# A nanobody against a Fusarium MADS-box protein

The target is a MADS-box domain-containing protein from Fusarium, possibly a single domain of it.

Target sequence: MAVVENTCVRKRDRSNENFKKKWSTLKNNGLIIHQVYNAEVYVCIRRKGEKYEFKSTNKALPLSDEEKVGVTDIIYLL

Starting nanobody (VHH): QVQLQESGGGLVQAGGSLRLSCTTSGFTFSINVLSWFRQAPGEEREFVGAINWKNGRTDYADSVKGRFTISRDNAKNTFYLQMNSLKTEDTAVYYCAAYVFEYSIDSYPKRYWGQGTQVTVSS

Co-folded model of the target and the binder:
Amino acid sequence: MAVVENTCVRKRDRSNENFKKKWSTLKNNGLIIHQVYNAEVYVCIRRKGEKYEFKSTNKALPLSDEEKVGVTDIIYLL
Amino acid sequence: QVQLQESGGGLVQAGGSLRLSCTTSGFTFSINVLSWFRQAPGEEREFVGAINWKNGRTDYADSVKGRFTISRDNAKNTFYLQMNSLKTEDTAVYYCAAYVFEYSIDSYPKRYWGQGTQVTVSS
């Protein structure tokens, strides 16, 4: 499996504001992907003991372990 | 209190142009995404295009790419849909919709609809 490393240096503690801005942008993009392509989008980030979650619909996201069997095109960050 | 109002609809000949406006008011949080939808009689509401407020990126349904452009006027709290090279199949009621994530932990946006504006394209 190919792994793509993030070469950006992690910022100091003031990074919470930057994270929230990037998370907001990611949610907006997920919503737009849902709208343009009729795709169901689920995103979950765990950071510093917090969970941030976006669901384009309430329908069937995230997948259970049984539902993941036979799923293709699961994207892992490389 | 929150309001979206579309305007600029009307009758236009095929091949013509029309600009729709969506004026927003009463929002206490920044809009995250603004989308345009349209609905012809007897049809489901169809996505037309959207703008991601944070990065300014626009995305469009395939049926309108290259003909329609979304833009914003910050000073007027107004979003635009510029429609060029109009076809009879573009005839519909056009709606703007605003999506707001009030807090970082919100999993769903709040969605607000305008009342719609009729666009009729004649041959």

All structures, and the effect of each sequence change, are inferred by computation and not measured. Numbering is sequential along each chain, with no antibody scheme. Target residues are labelled as such, and all others belong to the binder.

The starting design lies along a target helix. In CDR1, N32 hydrogen-bonds to target S24 and N28, V33 rests against target N28, L31 and I32, and S35 bonds to target Q35. Framework F47 covers target Q35 and V36. In CDR2, A50 and D59 touch target I32, N52 bonds to target N28 and N29, and K54 leans on target T25.

CDR3 reaches from the helix to a neighbouring strand and loop. Y99 meets target L31 and Q35, F101 contacts target K27 and F54, and the backbones of S104 and D106 engage target K27. S107 pairs with the strand, and Y108 extends toward the loop.

Each mutant is made from and compared with the working design, the best one so far.

## 1. Mutant I105Y

The I105Y mutant is predicted to bind on par with the starting design. In CDR3, I105 only grazes target Y52, and the tyrosine finds no lasting partner, so there seems little to lose or gain. The start remains the working design.

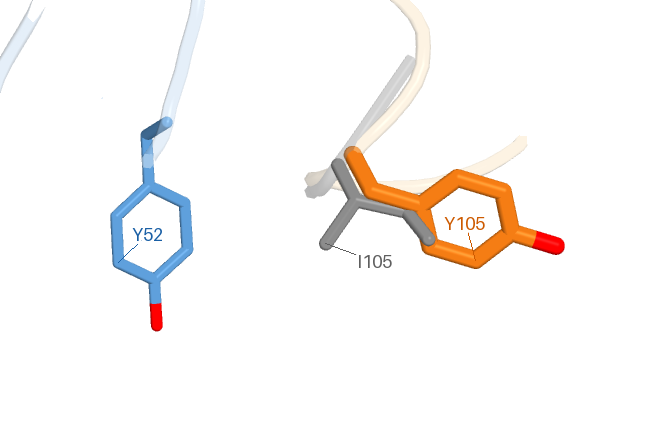
I105Y beside target Y52, with the old side chain in gray, the new one in orange and the target in blue. Dashes in these pictures mark polar contacts in a single prediction; a bond that most other predictions lack is treated as absent in the text.

## 2. Mutant F101S+S104L

Predicted binding deteriorates after F101S+S104L. Beforehand, F101 lies against target K27 and F54, while S104 touches target K20 and bonds through its backbone to target W23 and K27. The mutant cannot be placed reliably. Losing an aromatic ring between helix and strand is a plausible cost, but this pair does not separate the two CDR3 substitutions. Neither is kept.

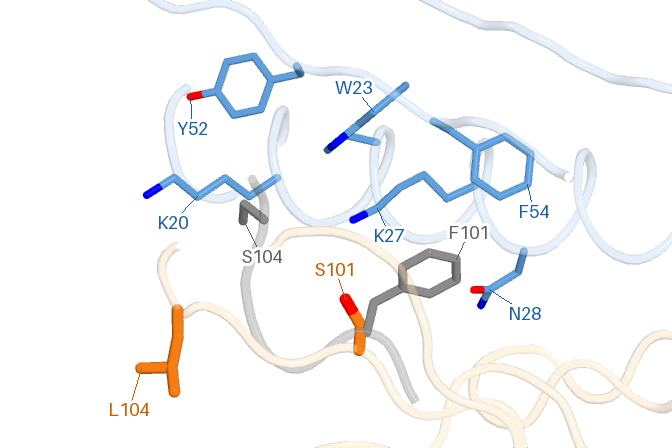
F101S+S104L laid onto the earlier design's pose, near target K20, W23, K27, Y52 and F54.

## 3. Mutant K54S+I105Y

The K54S+I105Y mutant gains predicted affinity. Where K54 in CDR2 simply rests on target T25, serine both touches it and hydrogen-bonds to it. Y105 has no stable contact, and S107 loses a bond to the backbone of target E53. Since I105Y alone is neutral, the gain probably comes from K54S, whose short hydroxyl side chain suits a threonine neighbour. Both substitutions enter the working design.

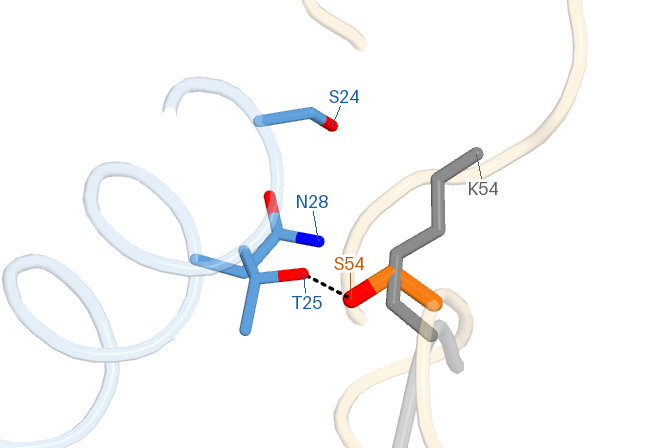
K54S with target S24, T25 and N28.

## 4. Mutant S107T+Y108G

The modelled interface for S107T+Y108G is likely far worse than that of the working design. S107 normally touches target E53 and pairs backbone to backbone with target K55, while Y108 covers target S56, T57 and N58. No dependable binding arrangement emerges for the mutant. Glycine removes the ring and loosens CDR3, and threonine adds a branch beside the strand, so either could be responsible. The pair is dropped.

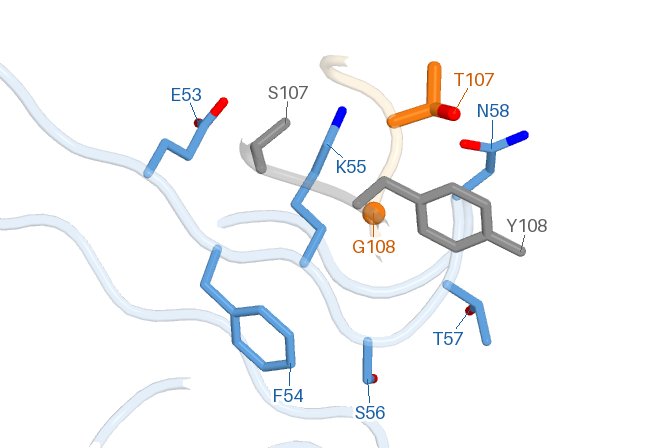
S107T+Y108G along target residues E53 to N58.

## 5. Mutant S54Y

S54Y is predicted to show weaker binding than the working design. The tyrosine leans on target S24 and gives up serine's hydrogen bond and packing with target T25. Its hydroxyl sits at the end of a long, rigid ring, probably too far out to do the same job. S54 stays.

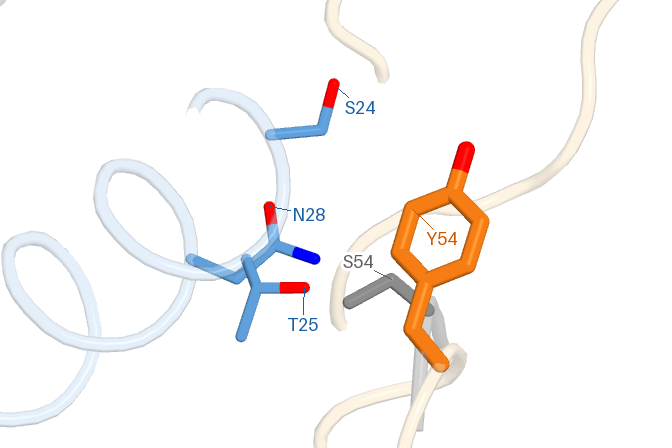
S54Y next to target S24, T25 and N28.

## 6. Mutant Y108L

Computed binding deteriorates after Y108L. Leucine still reaches target T57 and N58, and trades target S56 for K55. Nearby, S107 adds contacts with target E53 and K55, and P109 meets target L31. However, the backbone bonds from S104 to target W23 and K27, and from D106 to target K27, disappear. The tyrosine may therefore help position the rest of CDR3, and it is retained.

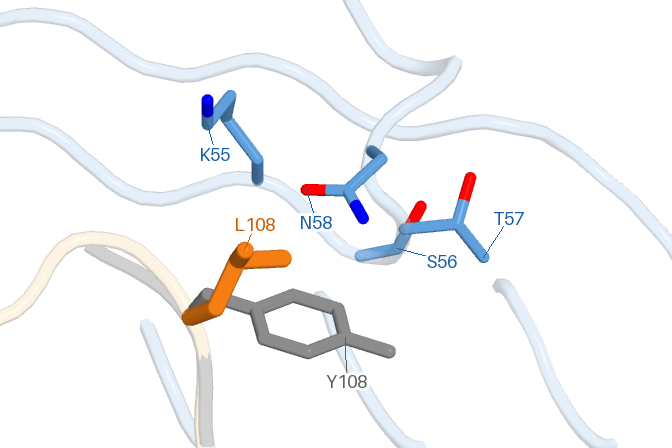
Y108L with target K55, S56, T57 and N58.

## 7. Mutant A50F

The A50F mutant is predicted to lose a great deal of affinity. The methyl group of A50 in CDR2 sits directly against target I32, and with phenylalanine there the complex has no convincing arrangement. The ring matches isoleucine in hydrophobicity, but it probably has no room. A50 stays.

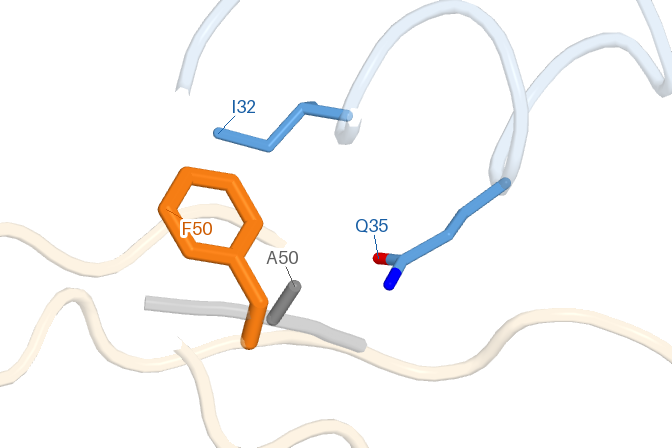
A50F near target I32 and Q35.

## 8. Mutant N55S+Y108S

For N55S+Y108S, the modelled interface is likely poorer than the working design's. N55 in CDR2 only brushes target T25, and serine there holds no contact. At position 108, packing across target S56, T57 and N58 shrinks to a faint touch on target K55. N32 also loses a bond to target N28, and S54 its packing against target T25. The missing ring is the likelier cause, though it is not isolated. Neither substitution is kept.

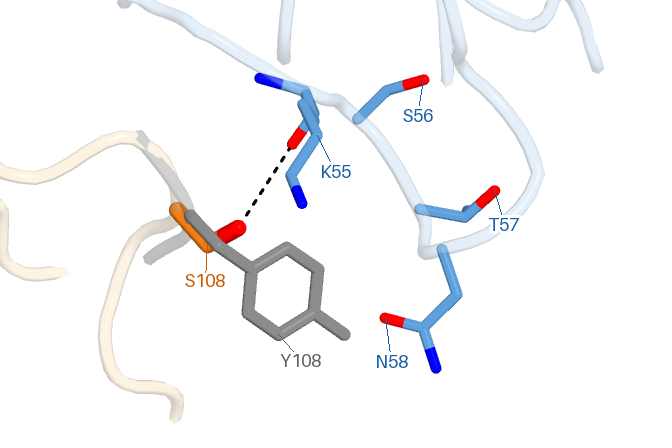
Y108S alongside target residues K55 to N58.

## 9. Mutant S54N+D59F

S54N+D59F is expected to show stronger binding than the working design. The asparagine keeps serine's contacts with target T25 and adds a hydrogen bond to target S24, as suits an amide that can both donate and accept. F59, also in CDR2, replaces a carboxylate against target I32 with a nonpolar ring. The Y103 backbone gains a bond to target K27 as well. Either substitution could contribute, and both are carried forward.

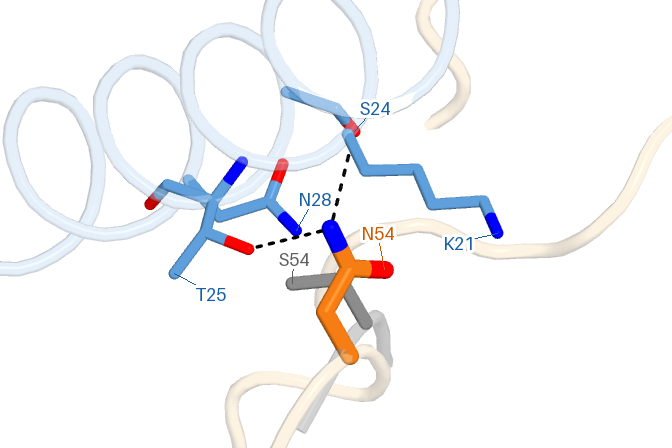
S54N among target K21, S24, T25 and N28.

## 10. Mutant V33D+S107H

Predicted binding deteriorates sharply after V33D+S107H. V33 ordinarily nestles against target N28, L31 and I32, and S107 lies along target E53 and K55. The mutant's placement is too uncertain to read contacts from. Aspartate would bring a charge onto a largely hydrophobic patch, and histidine might crowd the strand, but their shares are unknown. The working design stands.

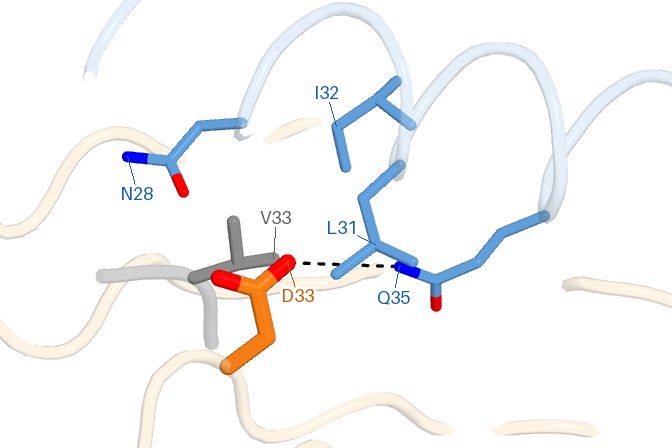
V33D facing target N28, L31, I32 and Q35.

## 11. Mutant N54Y+F59I

The N54Y+F59I mutant loses much of its predicted affinity. It removes the amide that bonds to target S24 and T25 and the ring that covers target I32, and no trustworthy complex results. Tyrosine at 54 is already unfavorable in mutant 5, while the cost of F59I alone is untested. N54 and F59 remain.

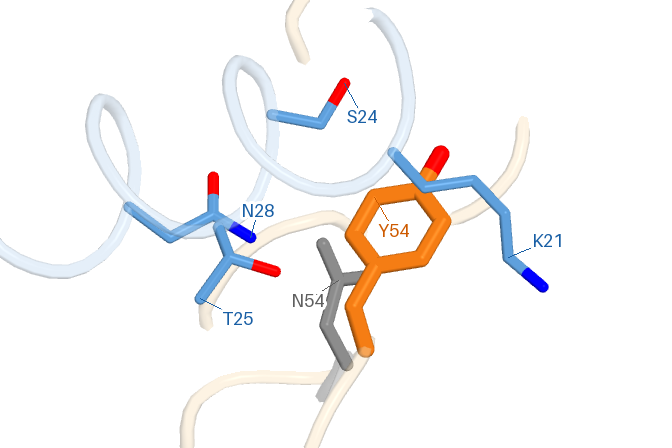
N54Y with target K21, S24, T25 and N28.

## 12. Mutant Y105S

The computed interface for Y105S is likely equal to that of the working design. Neither tyrosine nor serine holds a persistent contact with the target here, which fits the indifference to a large change in size. Y105 is left in place.

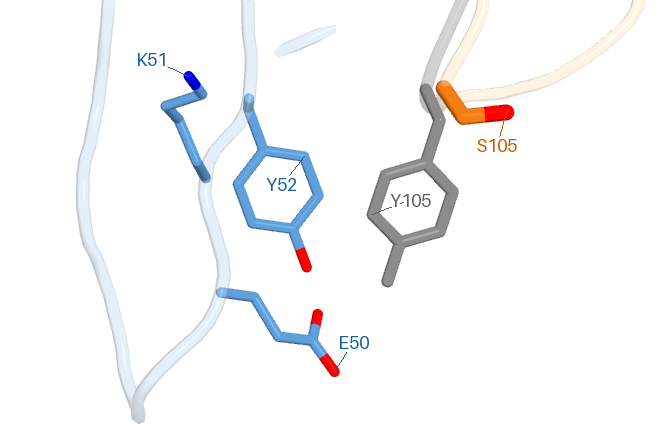
Y105S shown with target E50, K51 and Y52.

## 13. Mutant Y99E

Y99E is predicted to show far weaker binding than the working design. Y99, early in CDR3, lies against target L31 and Q35 and hydrogen-bonds to the latter. With glutamate, the binder finds no well-defined position. The likely penalty is twofold: the broad aromatic surface is gone, and a negative charge arrives beside a leucine. Y99 stays.

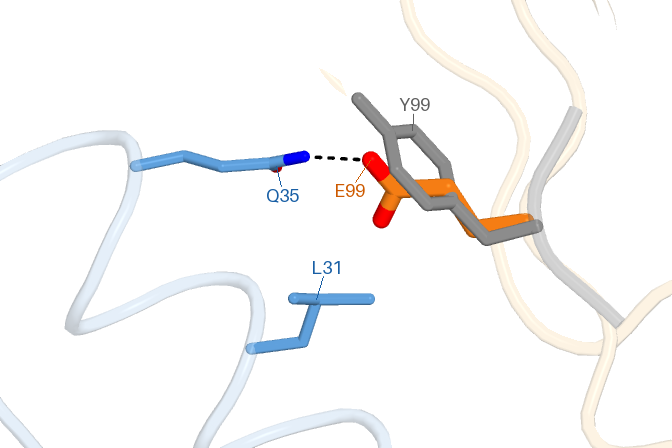
Y99E beside target L31 and Q35.

## 14. Mutant A50F+N54L

Modelled binding deteriorates severely after A50F+N54L, and the new contacts cannot be assigned with confidence. A50F disturbs the close fit against target I32 and is very damaging alone in mutant 7, so it may be explanation enough. Leucine's side chain cannot reproduce the bonds from N54 to target S24 and T25, but any added cost is hidden. Both are discarded.

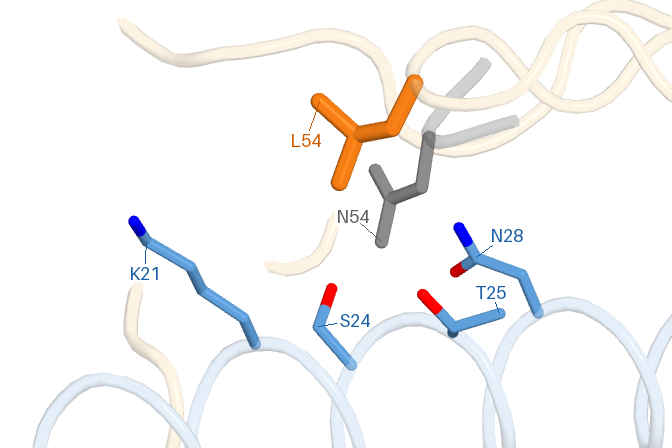
N54L laid onto the earlier design's pose, with target K21, S24, T25 and N28.

## 15. Mutant S107K+Y108V

The S107K+Y108V mutant loses predicted affinity. Lysine preserves the backbone pairing with target K55 and adds a salt bridge to target E53. Valine touches target K55, T57 and N58, whereas Y108 in this working design rests only on target K55. Elsewhere, hydrogen bonds vanish between N32 and target S24, Y103 and target K27, and S104 and target W23. As in mutant 6, local gains seem to come at the expense of the fit along the helix. The pair is not kept.

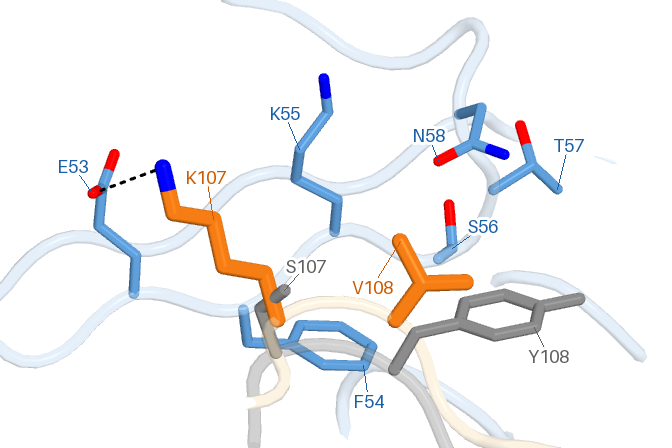
S107K+Y108V along target residues E53 to N58.

## 16. Mutant S104L

The modelled interface for S104L is likely better than that of the working design. Serine's packing is limited to target K20, while leucine also reaches the rings of target W23 and Y52 and retains the backbone bond to target K27. This hydrophobic contact apparently outweighs the loss of bonds from position 104 to target W23, N32 to target S24 and Y103 to target K27. It also points to F101S as the liability in mutant 2, although the background differs. S104L joins the working design.

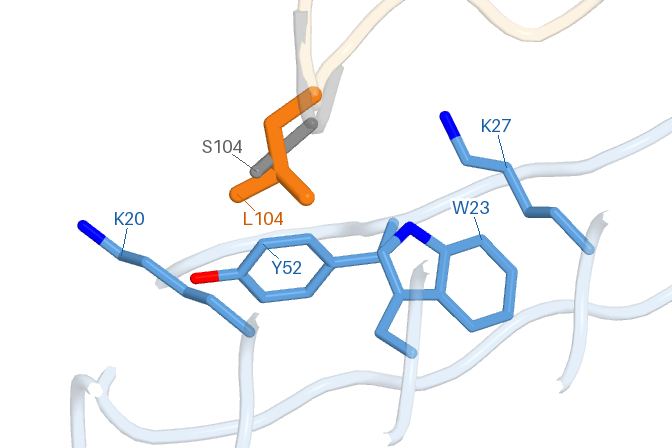
S104L among target K20, W23, K27 and Y52.

## 17. Mutant Y103S

Y103S is expected to bind about as well as the working design. Y103 in CDR3 now only skims target K27. Serine bonds to that residue through its backbone, and L104 picks up a backbone bond to target W23. These additions bring no clear benefit, and the ring appears dispensable. The working design keeps Y103.

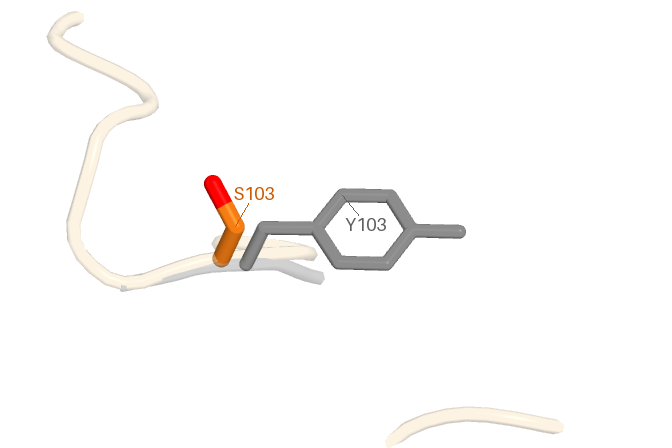
Y103S, with no target residue close enough to be drawn.

## 18. Mutant Y105L

Predicted binding remains comparable after Y105L. With L104 next door, Y105 now hydrogen-bonds to target E50 and rests against target Y52. Leucine touches both without that bond, while L104 gains a backbone bond to target W23. The changes may offset each other, or the position may simply matter little. Y105 is retained.

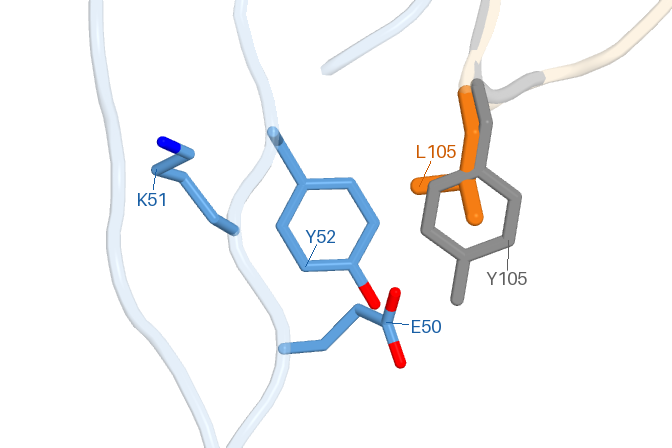
Y105L near target E50, K51 and Y52.

## 19. Mutant N32D+N54G

The N32D+N54G mutant is expected to lose affinity. D32 keeps the backbone hydrogen bond to target N28 but loses the asparagine's side-chain bond and packing there. G54 gives up the bonds to target S24 and T25 and scarcely reaches target N28. Both substitutions thin the polar network on the helix, so neither can be singled out. The working design is unchanged.

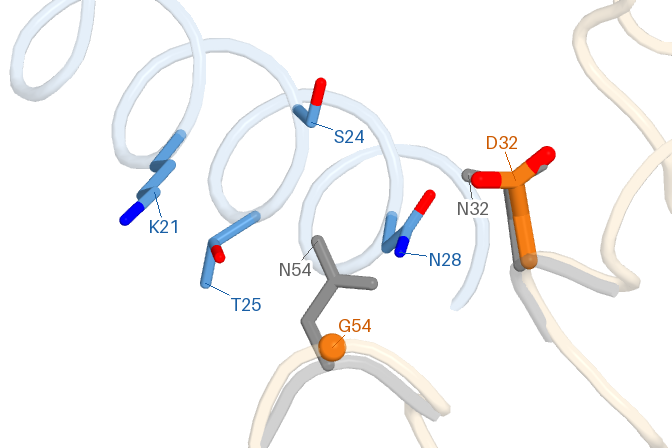
N32D+N54G with target K21, S24, T25 and N28.

## The final design

The best design overall is mutant 16, which differs from the start by K54N+D59F+S104L+I105Y. It is predicted to bind far better than the start, with moderate confidence in the modelled interface.

Final sequence: QVQLQESGGGLVQAGGSLRLSCTTSGFTFSINVLSWFRQAPGEEREFVGAINWNNGRTFYADSVKGRFTISRDNAKNTFYLQMNSLKTEDTAVYYCAAYVFEYLYDSYPKRYWGQGTQVTVSS

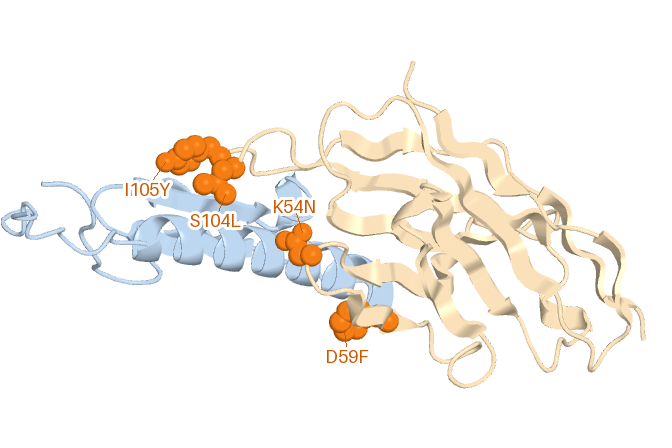
The whole final complex, with the target in pale blue, the binder in pale orange and the side chains that differ from the start as orange spheres.

## What this target wants from a binder

On the polar stretch of the helix, at target S24, T25, N28 and N29, the predictions favor compact, neutral hydrogen-bonding side chains such as N32, N52 and N54. Serine also serves at 54, whereas tyrosine does worse.

Around target L31, I32 and Q35, they favor nonpolar surfaces of fitting size: V33, a small A50 and an aromatic Y99. F59 also sits here, though its benefit is seen only together with N54. Bulk at 50 and an acid at 99 are strongly disfavored, and an acid at 33 is suspect.

Further along CDR3, the predictions favor leucine at 104 against target K20, W23 and Y52, and probably phenylalanine at 101. S107 and Y108 are best preserved beside the target strand and loop. Every mutant that replaces either fares worse, even when it adds local contacts. Positions 103 and 105 tolerate the substitutions tried and offer the most freedom.